# Designing a helical binder against a phage connector protein

Our target is the gp6-like head-tail connector protein of a Lactobacillus phage, part of the family that joins a phage's head to its tail. Every structure and every outcome that follows is computed; nothing has been measured at the bench.

The target chain: MTLDELKTQLLQELNLDDTEENQSTLNALVEDSLSFVKDSVDSKADTEEMLQDGMFVRAVKTLATQMFYDRTLANGTSIGLRMMLSHLKGKVGSNGWLR

The starting minibinder, 94 residues: SDEELQAEIEAVLAEGEGALDELAALVEEKEAEGEEPGSLLRIIEIVIRQAREMIEDRRKALADPEVGKEEKRKIVEGIKEIIEILKELIELLN

A model of the two together, with the target as the first chain:
Amino acid sequence: MTLDELKTQLLQELNLDDTEENQSTLNALVEDSLSFVKDSVDSKADTEEMLQDGMFVRAVKTLATQMFYDRTLANGTSIGLRMMLSHLKGKVGSNGWLR
Amino acid sequence: SDEELQAEIEAVLAEGEGALDELAALVEEKEAEGEEPGSLLRIIEIVIRQAREMIEDRRKALADPEVGKEEKRKIVEGIKEIIEILKELIELLN
Repeated sequence: MTLDELKTQLLQELNLDDTEENQSTLNALVEDSLSFVKDSVDSKADTEEMLQDGMFVRAVKTLATQMFYDRTLANGTSIGLRMMLSHLKGKVGSNGWLR
Repeated sequence: SDEELQAEIEAVLAEGEGALDELAALVEEKEAEGEEPGSLLRIIEIVIRQAREMIEDRRKALADPEVGKEEKRKIVEGIKEIIEILKELIELLN
């Protein structure tokens, strides 16, 4: 699928009104989530090719969904942020690159 | 009391800004040294940007007089969790 198709699918899955505010917030979160997941796996990979991988697309949608709730729920969730932290800890634990 | 809650709000927001600034400074230091993979530093910059936006969202809600005290206390606890995450990232970079 294309990035635009992914953004459209996620807007529909979250059952959001197709407003400029919702689109702007979700688009930015999808792009950040895509960059996070891509750079975590293979920063030099072709984005269009990775978007053909169902597991990659699912990971991007999952992170973007949680980050959207982190931004929009009044009770102050941090699930998406915690997901990113957990990934970073795993990278540190697998090598000494941060030293 | 109302005064205690307001003092806690101000303290937690100041601590959050301090943690964000410290983490951003560490990332800049690592970029200048060239020792870390660029892709990893970009990932951490995404986390900083998201955390900053999340804290700003919460600051606005805490300033809203229509938001009740109990909801404000929950928002304060949410900021403390964000600060904990930021401090864990600072530790990873040191």

Let's see how this design sits. Its second helix does most of the work. In the middle, Ile46 rests on the target's Asp32, Ser35 and Phe36, while Ile43 touches Phe36, Asp39, Ser40 and Leu88. Charged side chains flank them: Arg42 pairs with target Asp39, Arg49 with Asp32, and both Glu53 and Asp57 with Arg71. Helix 3 adds a greasy strip, Ile82, Ile85, Leu89 and Leu92, running along target Leu81, Leu85 and Val92. In the loop before helix 2, Pro37 leans on target Trp97.

We change a few residues per round, always on the best design so far, which I'll call the current lead.

## Round 1: Leu40→Val, Glu53→Trp, Ile85→Trp

Leu40, early in helix 2, touches target Trp97. Glu53, further along, forms a salt bridge with Arg71. Ile85, in helix 3, nestles among Leu81, Arg82 and Leu85. What happens when all three change?

The result is a much poorer predicted binder, so the start remains the current lead. The model no longer settles on a trustworthy pose, which leaves no new contacts to read. One likely contributor is the lost negative charge opposite Arg71, since Trp cannot replace it.

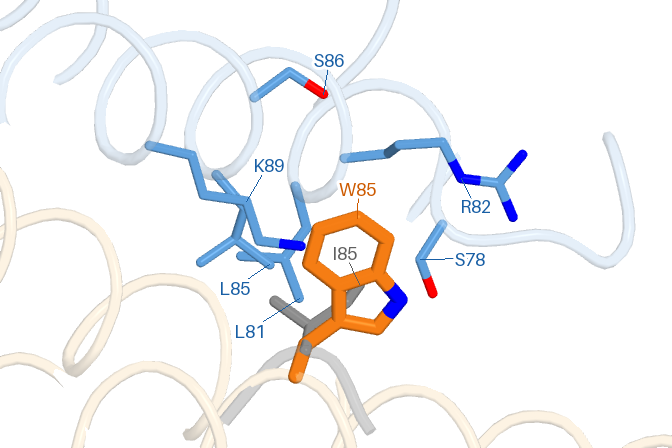
Ile85→Trp, with the old side chain in gray, the new one in orange and target residues including Leu81, Arg82 and Leu85 in blue. The close-ups each come from a single predicted structure, whose polar contacts are dashed; the text follows the consensus of the predictions, so the two can differ.

## Round 2: Leu40→Tyr, Gln50→Met, Leu89→Asp

Leu40 is up again, against Trp97. Gln50, mid-helix 2, hydrogen-bonds to target Asp32 and touches Met67 and Met84. Leu89, in helix 3, covers target Leu85.

Predicted binding is greatly reduced, and the lead stands. Again the pose is too uncertain to interpret. Asp89 probably hurts, because it puts a charge where a greasy side chain had met Leu85.

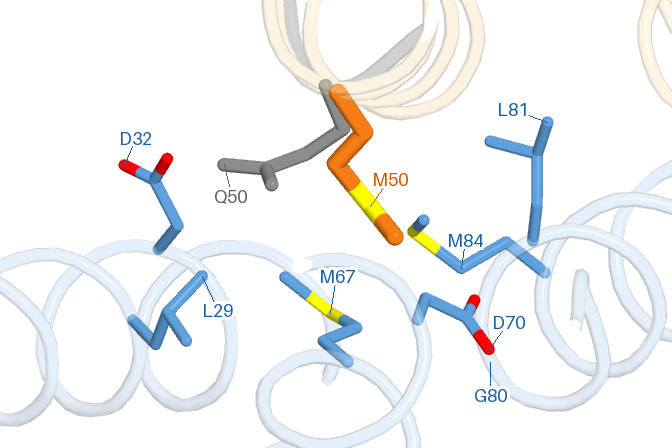
Gln50→Met, laid onto the earlier design's pose, near target Asp32, Met67 and Met84.

## Round 3: Glu84→Arg, Leu89→Gln, Leu92→Met

Glu84, in helix 3, has no steady contact with the target. Its neighbors do: Leu89 touches Leu85, and Leu92 touches Val92.

This trio is a much poorer predicted binder, and none of it is kept. With no dependable pose, we can't assign blame. Gln89 may contribute, being polar where the target offers a greasy leucine.

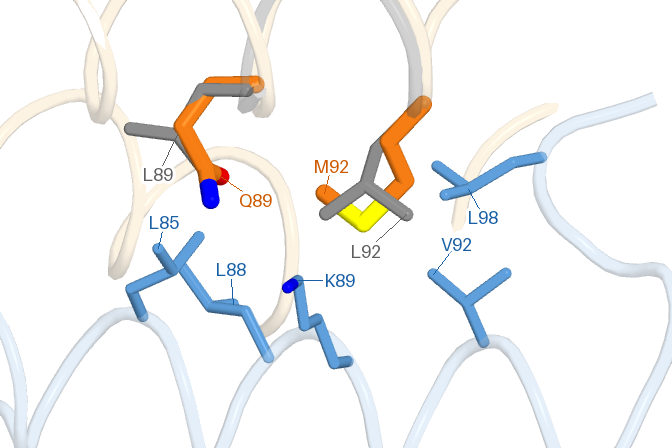
Leu89→Gln and Leu92→Met, laid onto the earlier design's pose, near target Leu85, Leu88 and Val92.

## Round 4: Ala51→Val, Asp57→Ser, Leu89→Phe

Ala51 in helix 2 sits against target Leu81. Asp57, near that helix's far end, pairs with Arg71. Leu89 covers Leu85, and this time its replacement is greasy and larger.

Predicted binding again falls a long way; the lead is unchanged. Yet Phe89 reaches Met84, Leu85 and Leu88, and Val51 still meets Leu81. Ser57 keeps only a hydrogen bond to the backbone of Arg71, so the missing charge pair is a plausible cost. Ile46 also loses its contacts with Ser35 and Phe36.

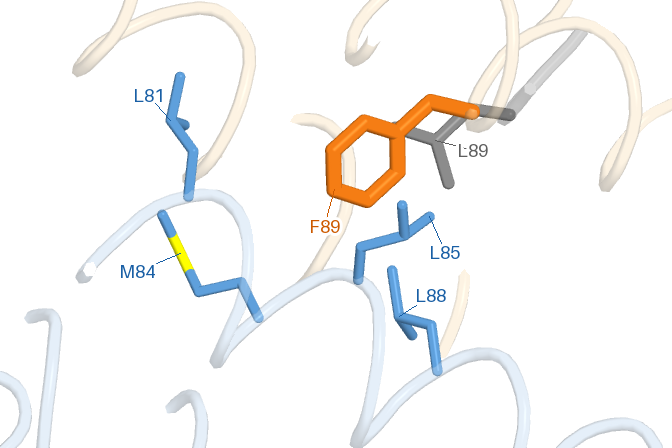
Leu89→Phe near target Leu81, Met84, Leu85 and Leu88.

## Round 5: Glu35→Phe, Ile43→Ser, Gly78→Ser

Glu35, in the loop before helix 2, only grazes target Trp97 and Arg99. Ile43 has its greasy contacts with Phe36 and Leu88, plus Asp39 and Ser40. Gly78, in helix 3, brushes target Gly76 and Ser78. Would you trade that isoleucine for a serine?

The combination is a better predicted binder. All three substitutions carry forward, and this is the new current lead. Phe35 now lies against Trp97, and the binder's Ser78 hydrogen-bonds to the backbone of target Gly76. Ser43 keeps only Phe36. The new aromatic contact at Trp97 may help, though the three effects can't be separated.

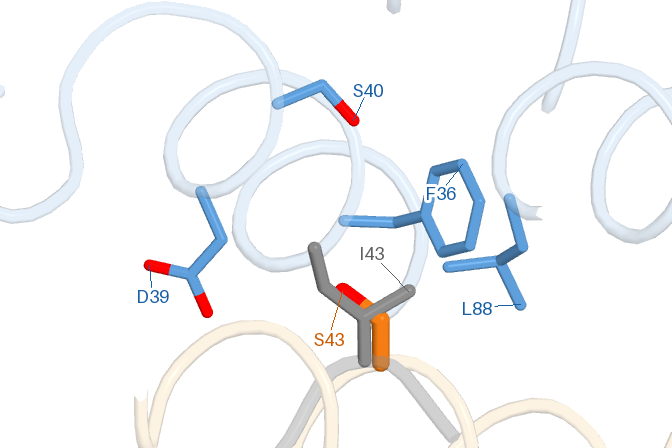
Ile43→Ser near target Phe36, Asp39, Ser40 and Leu88.

## Round 6: Ile46→His, Asp57→Ala, Glu88→Tyr

Ile46 is at the heart of helix 2, on Asp32, Ser35 and Phe36. Asp57 holds its salt bridge with Arg71. Glu88, in helix 3, pairs with target Arg82 and Lys89 and touches Leu85.

This version is a poorer predicted binder, and the lead from round 5 stays. His46 keeps Ser35 and Phe36 and gains a hydrogen bond to Asp39. Tyr88 still touches Leu85 and Lys89, but Ala57 only grazes Arg71. Two acidic partners for basic target residues are gone, which probably matters.

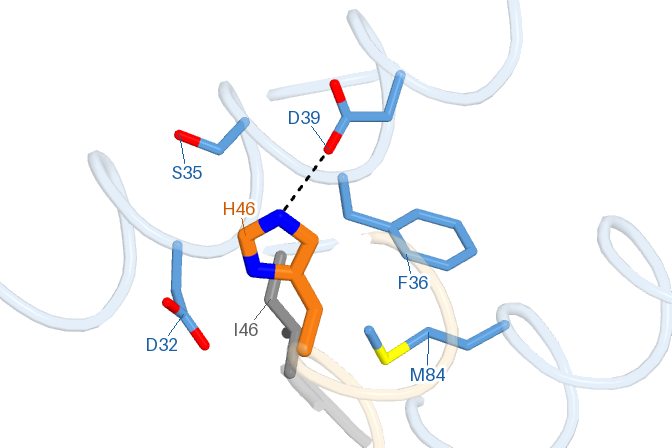
Ile46→His near target Asp32, Ser35, Phe36 and Asp39.

## Round 7: Leu40→Met, Lys74→Gln, Ser78→Tyr

In the current lead Leu40 touches Leu88, Lys91 and Trp97. Lys74, early in helix 3, has no steady target contact, and the binder's Ser78 holds the backbone of Gly76.

Predicted binding is essentially unchanged, so the lead keeps its place. Met40 retains its neighbors and adds Val92. Tyr78 spreads over Asp70, Gly76, Thr77 and target Ser78, with a hydrogen bond to the backbone of Asp70. More contact, then, but no visible gain, and the contacts don't tell us why.

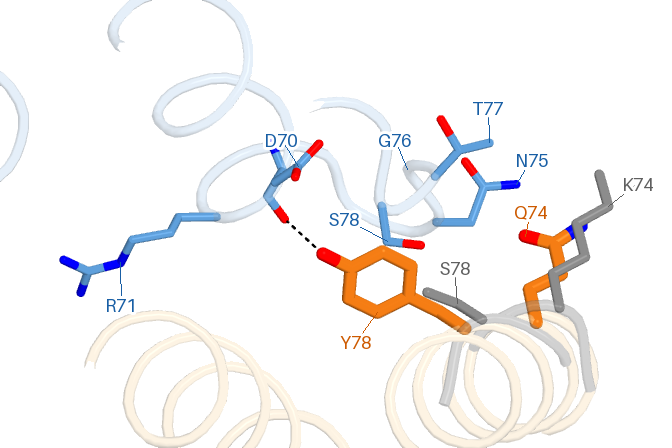
Ser78→Tyr and Lys74→Gln near target Asp70, Asn75, Gly76 and Thr77.

## Round 8: Phe35→Lys, Ser43→Thr, Gln50→Trp

Phe35 lies on Trp97, Ser43 on Phe36. Gln50 hydrogen-bonds to Asp32 and touches Met67 and Met84.

This is a much poorer predicted binder, and nothing carries over. Thr43 still meets Phe36. Trp50 even keeps the hydrogen bond to Asp32 while touching Leu29, Met67 and Arg71. Lys35, however, has no steady contact, so losing the aromatic side chain at Trp97 may be part of the cost.

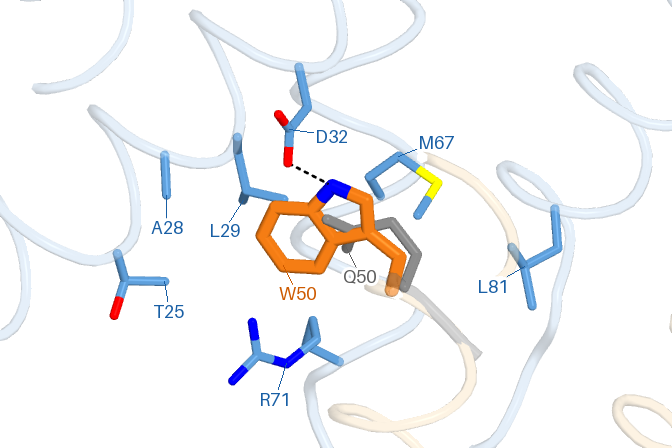
Gln50→Trp near target Leu29, Asp32, Met67 and Arg71.

## Round 9: Phe35→Asn, Glu36→Asp, Ser43→Pro

Phe35 and Ser43 are in play again, with the same partners. Between them in sequence, loop residue Glu36 merely grazes Trp97.

The model sees no real difference in predicted binding, and the lead stays put. Asn35 swaps Trp97 for Leu98, including a hydrogen bond to its backbone. Asp36 still grazes Trp97, and Pro43 touches both Phe36 and Asp39. Binder residues Lys30 and Leu41 now reach Trp97, which may compensate for the missing phenylalanine.

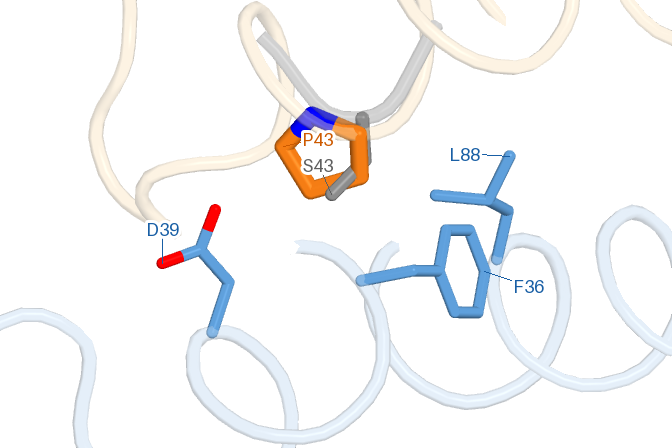
Ser43→Pro near target Phe36, Asp39 and Leu88.

## Round 10: Gly38→Asn, Leu40→Val, Ile44→Thr

Here we stay at the start of helix 2. Gly38 has no steady target contact. Leu40 touches Leu88, Lys91 and Trp97, and Ile44 just brushes Leu88.

Together they give a better predicted binder, and all three join the current lead. Val40 keeps Lys91 and Trp97 and picks up Val92 in place of Leu88. Asn38 remains free of the target, and Thr44 still only brushes Leu88. These modest shifts don't explain the gain, and no single substitution can claim it.

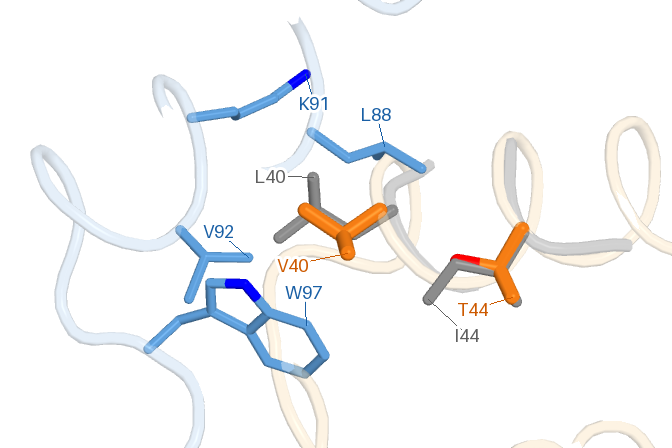
Leu40→Val and Ile44→Thr near target Leu88, Lys91, Val92 and Trp97.

## Round 11: Val40→Met, Leu41→Phe, Ile85→Leu

Val40 now holds Lys91, Val92 and Trp97, and next door Leu41 also touches Trp97. Ile85 sits among Leu81, Arg82 and Leu85. All three replacements are greasy.

Even so, predicted binding is much reduced, and the lead holds. The binder takes up a different pose, in which Met40 and Phe41 have no steady contact and Leu85 of the binder touches Arg82 and Met83. Greasiness alone evidently doesn't preserve the fit; which substitution tips it, we can't say.

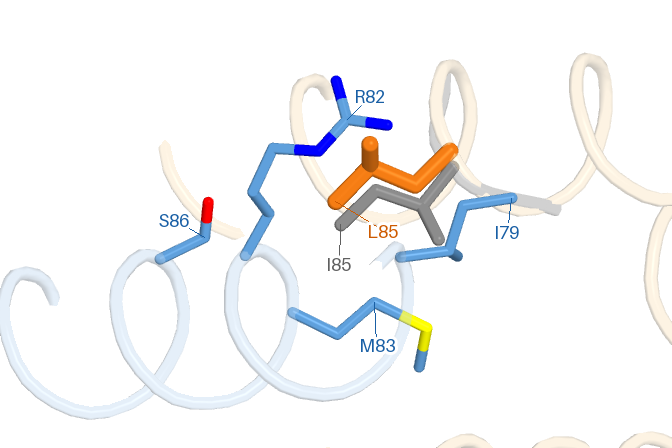
Ile85→Leu, with the old binder laid onto the new pose, near target Ile79, Arg82, Met83 and Ser86.

## Round 12: Glu53→Leu, Arg58→Glu, Ile75→Met

Glu53 pairs with Arg71. Arg58, toward the end of helix 2, hydrogen-bonds to the backbone of Asp70 and Leu73. Ile75, in helix 3, touches target Ala74.

The trio is a much poorer predicted binder and is dropped. No reliable pose emerges. Reversing the charge at position 58 probably hurts, as it brings a negative side chain toward acidic Asp70.

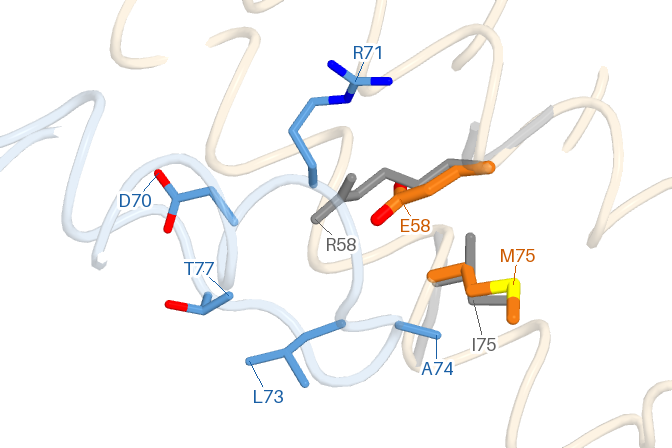
Arg58→Glu and Ile75→Met, laid onto the earlier design's pose, near target Asp70, Arg71, Leu73 and Ala74.

## Round 13: Glu53→Gln, Ile82→Leu, Ile85→Phe

These look gentle. Glu53, the partner of Arg71, becomes its neutral cousin. Ile82, on target Leu81, and Ile85, on Leu81, Arg82 and Leu85, both stay greasy.

Yet this is a much poorer predicted binder, and the lead survives. Gln53 still hydrogen-bonds to Arg71, but without the charge, a likely part of the loss. Leu82 only grazes Leu81, while Phe85 keeps Leu81 and Leu85 but not Arg82.

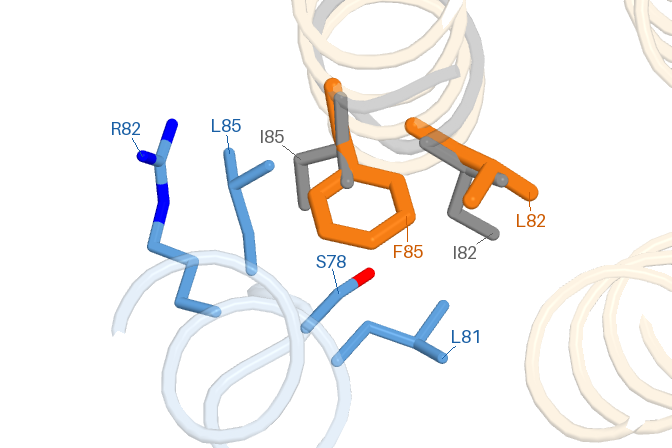
Ile85→Phe and Ile82→Leu near target Leu81, Arg82 and Leu85.

## Round 14: Phe35→Glu, Ser43→Ile, Glu53→Phe

Two of these restore starting residues. Phe35 currently touches Trp97 and Leu98, Ser43 touches Phe36, and Glu53 pairs with Arg71.

It is a poorer predicted binder, so the lead stays. Ile43 does recover Asp39 and Leu88 alongside Phe36. Glu35 has no steady contact, and Phe53 touches Arg71 but offers it no charge. That missing charge is a reasonable suspect, though not an isolated one.

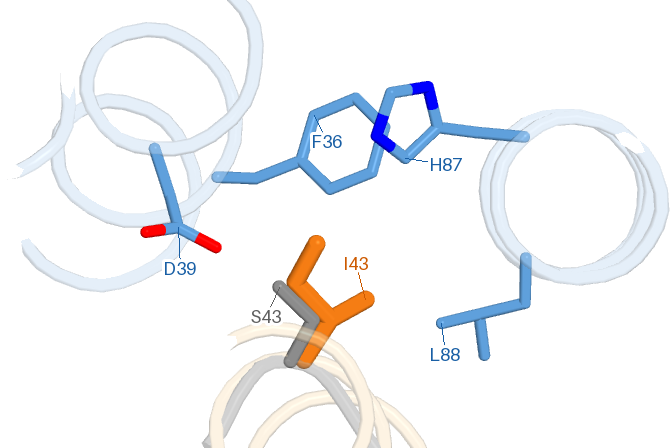
Ser43→Ile near target Phe36, Asp39 and Leu88.

## Round 15: Pro37→Ala, Met54→Tyr, Asp57→Asn

Pro37 rests on Trp97 from the loop. Met54, in helix 2, fits against Asp70, Arg71 and Leu81, and Asp57 holds Arg71.

Predicted binding drops sharply; we keep the lead. Ala37 and Asn57 lose steady contact, and Tyr54 touches only Ile79. Asn57 is neutral, so the salt bridge is gone, a probable contributor.

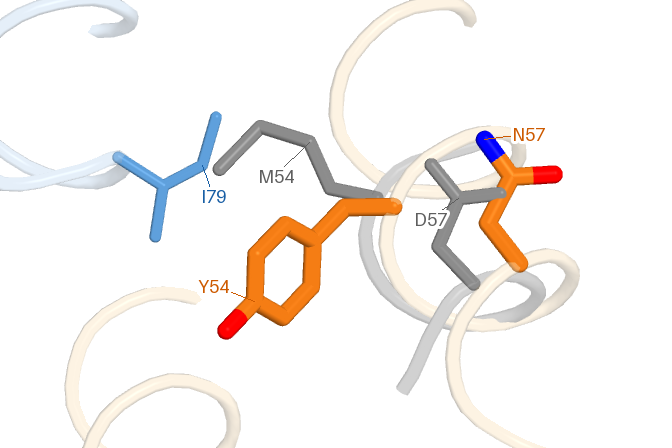
Met54→Tyr and Asp57→Asn, with the old binder laid onto the new pose, near target Ile79.

## Round 16: Phe35→Leu, Pro37→Ala, Met54→Gln

Phe35 and Pro37 both meet Trp97, with Phe35 also on Leu98. Met54 again sits on Asp70, Arg71 and Leu81.

This is a much poorer predicted binder, with no pose we can trust, and the lead is untouched. Smaller side chains at 35 and 37 may simply cover Trp97 less well.

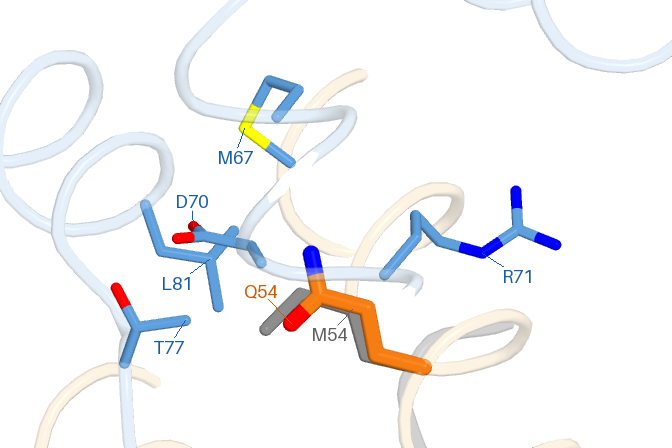
Met54→Gln, laid onto the earlier design's pose, near target Met67, Asp70, Arg71 and Leu81.

## Round 17: Gln50→Val, Met54→Tyr, Ser78→Gly

Gln50 hydrogen-bonds to Asp32 and touches Met67. Met54 keeps its three partners, and the binder's Ser78 now sits against Gly76.

Predicted binding is reduced, and the lead remains. Val50 touches Met67 and Met84, Tyr54 touches Leu81 and target Ser78, and Gly78 only grazes Thr77. Val50 can't make the hydrogen bond to Asp32, which may account for some of the loss.

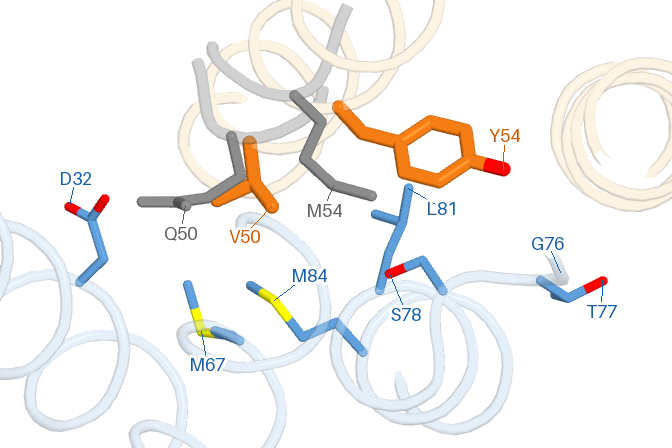
Gln50→Val and Met54→Tyr near target Asp32, Met67, Ser78 and Leu81.

## Round 18: Glu53→Tyr, Leu92→Ala, Leu93→Val

Glu53 pairs with Arg71. At the end of helix 3, Leu92 covers Leu88, Lys89 and Val92, and Leu93 reaches Trp97.

The outcome is a much poorer predicted binder, and the lead stands. The pose shifts, and none of the three new residues makes steady contact. Trimming two leucines probably weakens the greasy end of helix 3, while Arg71 loses a charged partner.

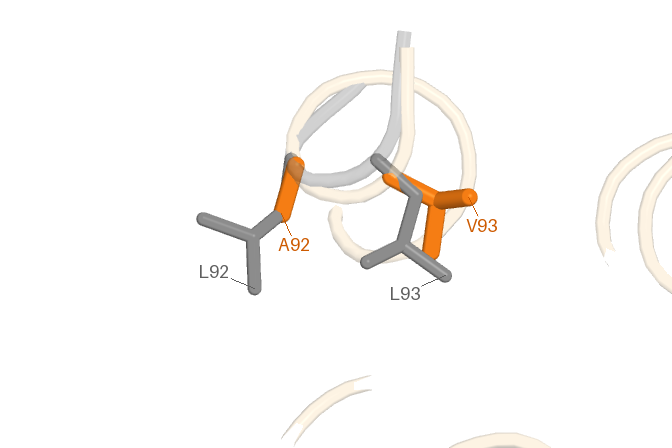
Leu92→Ala and Leu93→Val, with the old binder laid onto the new pose; no target residue is close enough to be drawn.

## Round 19: Glu36→Thr, Ile75→Leu, Leu93→Met

Glu36 grazes Trp97, Ile75 touches target Ala74, and Leu93 touches Trp97.

Predicted binding is much reduced, and the pose is unreliable. The lead is kept. These look like mild changes, and the earlier contacts don't explain so large a drop.

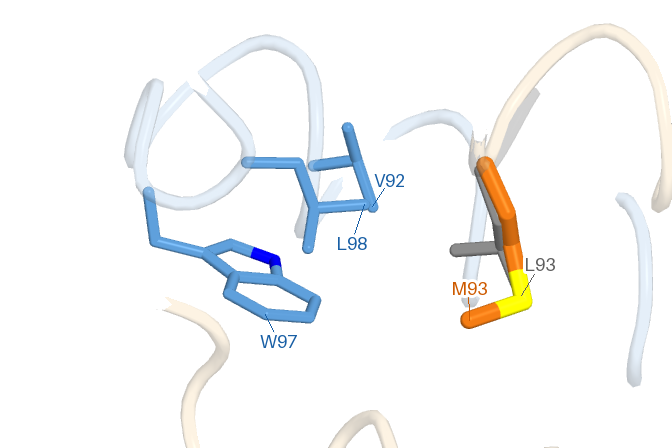
Leu93→Met, laid onto the earlier design's pose, near target Val92, Trp97 and Leu98.

## The design we end with

The best design is the lead from round 10. It carries Glu35→Phe, Gly38→Asn, Leu40→Val, Ile43→Ser, Ile44→Thr and Gly78→Ser, and is a much better predicted binder than the start.

The final sequence: SDEELQAEIEAVLAEGEGALDELAALVEEKEAEGFEPNSVLRSTEIVIRQAREMIEDRRKALADPEVGKEEKRKIVESIKEIIEILKELIELLN

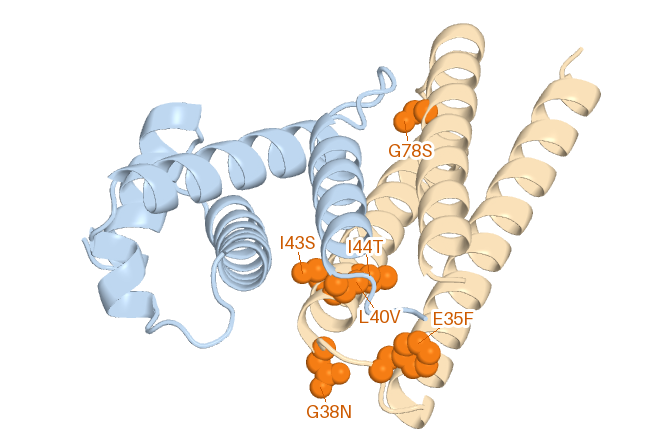
The whole final complex, target in pale blue and binder in pale orange, with the side chains that differ from the start shown as orange spheres.

## What this target wants from a binder

Begin with charge. The predictions favor acidic residues at 53 and 57, facing target Arg71. Every replacement tried at either position came in a losing set, including neutral Gln53 and Asn57, though always alongside other changes. Arg42 and Arg49, facing Asp39 and Asp32, were never varied. Arg58 is best left basic, on the evidence of one mixed round.

Next, the greasy surfaces. Helix 3 favors its original Ile82, Ile85, Leu89, Leu92 and Leu93. Polar, smaller, larger and even similar greasy replacements there all fell in losing sets, so shape seems to matter as well as greasiness. In helix 2, Ile46 and Met54 deserve the same caution.

Around Trp97, keep Pro37 and favor Phe35, but hold the latter loosely: Asn35 appeared in a set that matched the lead. Position 40 suits a modest greasy residue. Val40 belongs to the best design, yet it also appeared in a failed set, so its neighbors matter.

Finally, the polar spots. Gln50, beside Asp32 and Met67, outlasted Met, Trp and Val. Ser43 works on Phe36 despite touching less than isoleucine did, and Pro43 appeared in a set that held level. At 78, serine is in the best design, and tyrosine came in a set that matched the lead of its time.

What to avoid, then, is stripping charge from the Arg71 partners, placing polar groups in helix 3's greasy strip, and assuming that more contact means better predicted binding. Because substitutions always traveled in threes, treat each of these as a lean, not a law.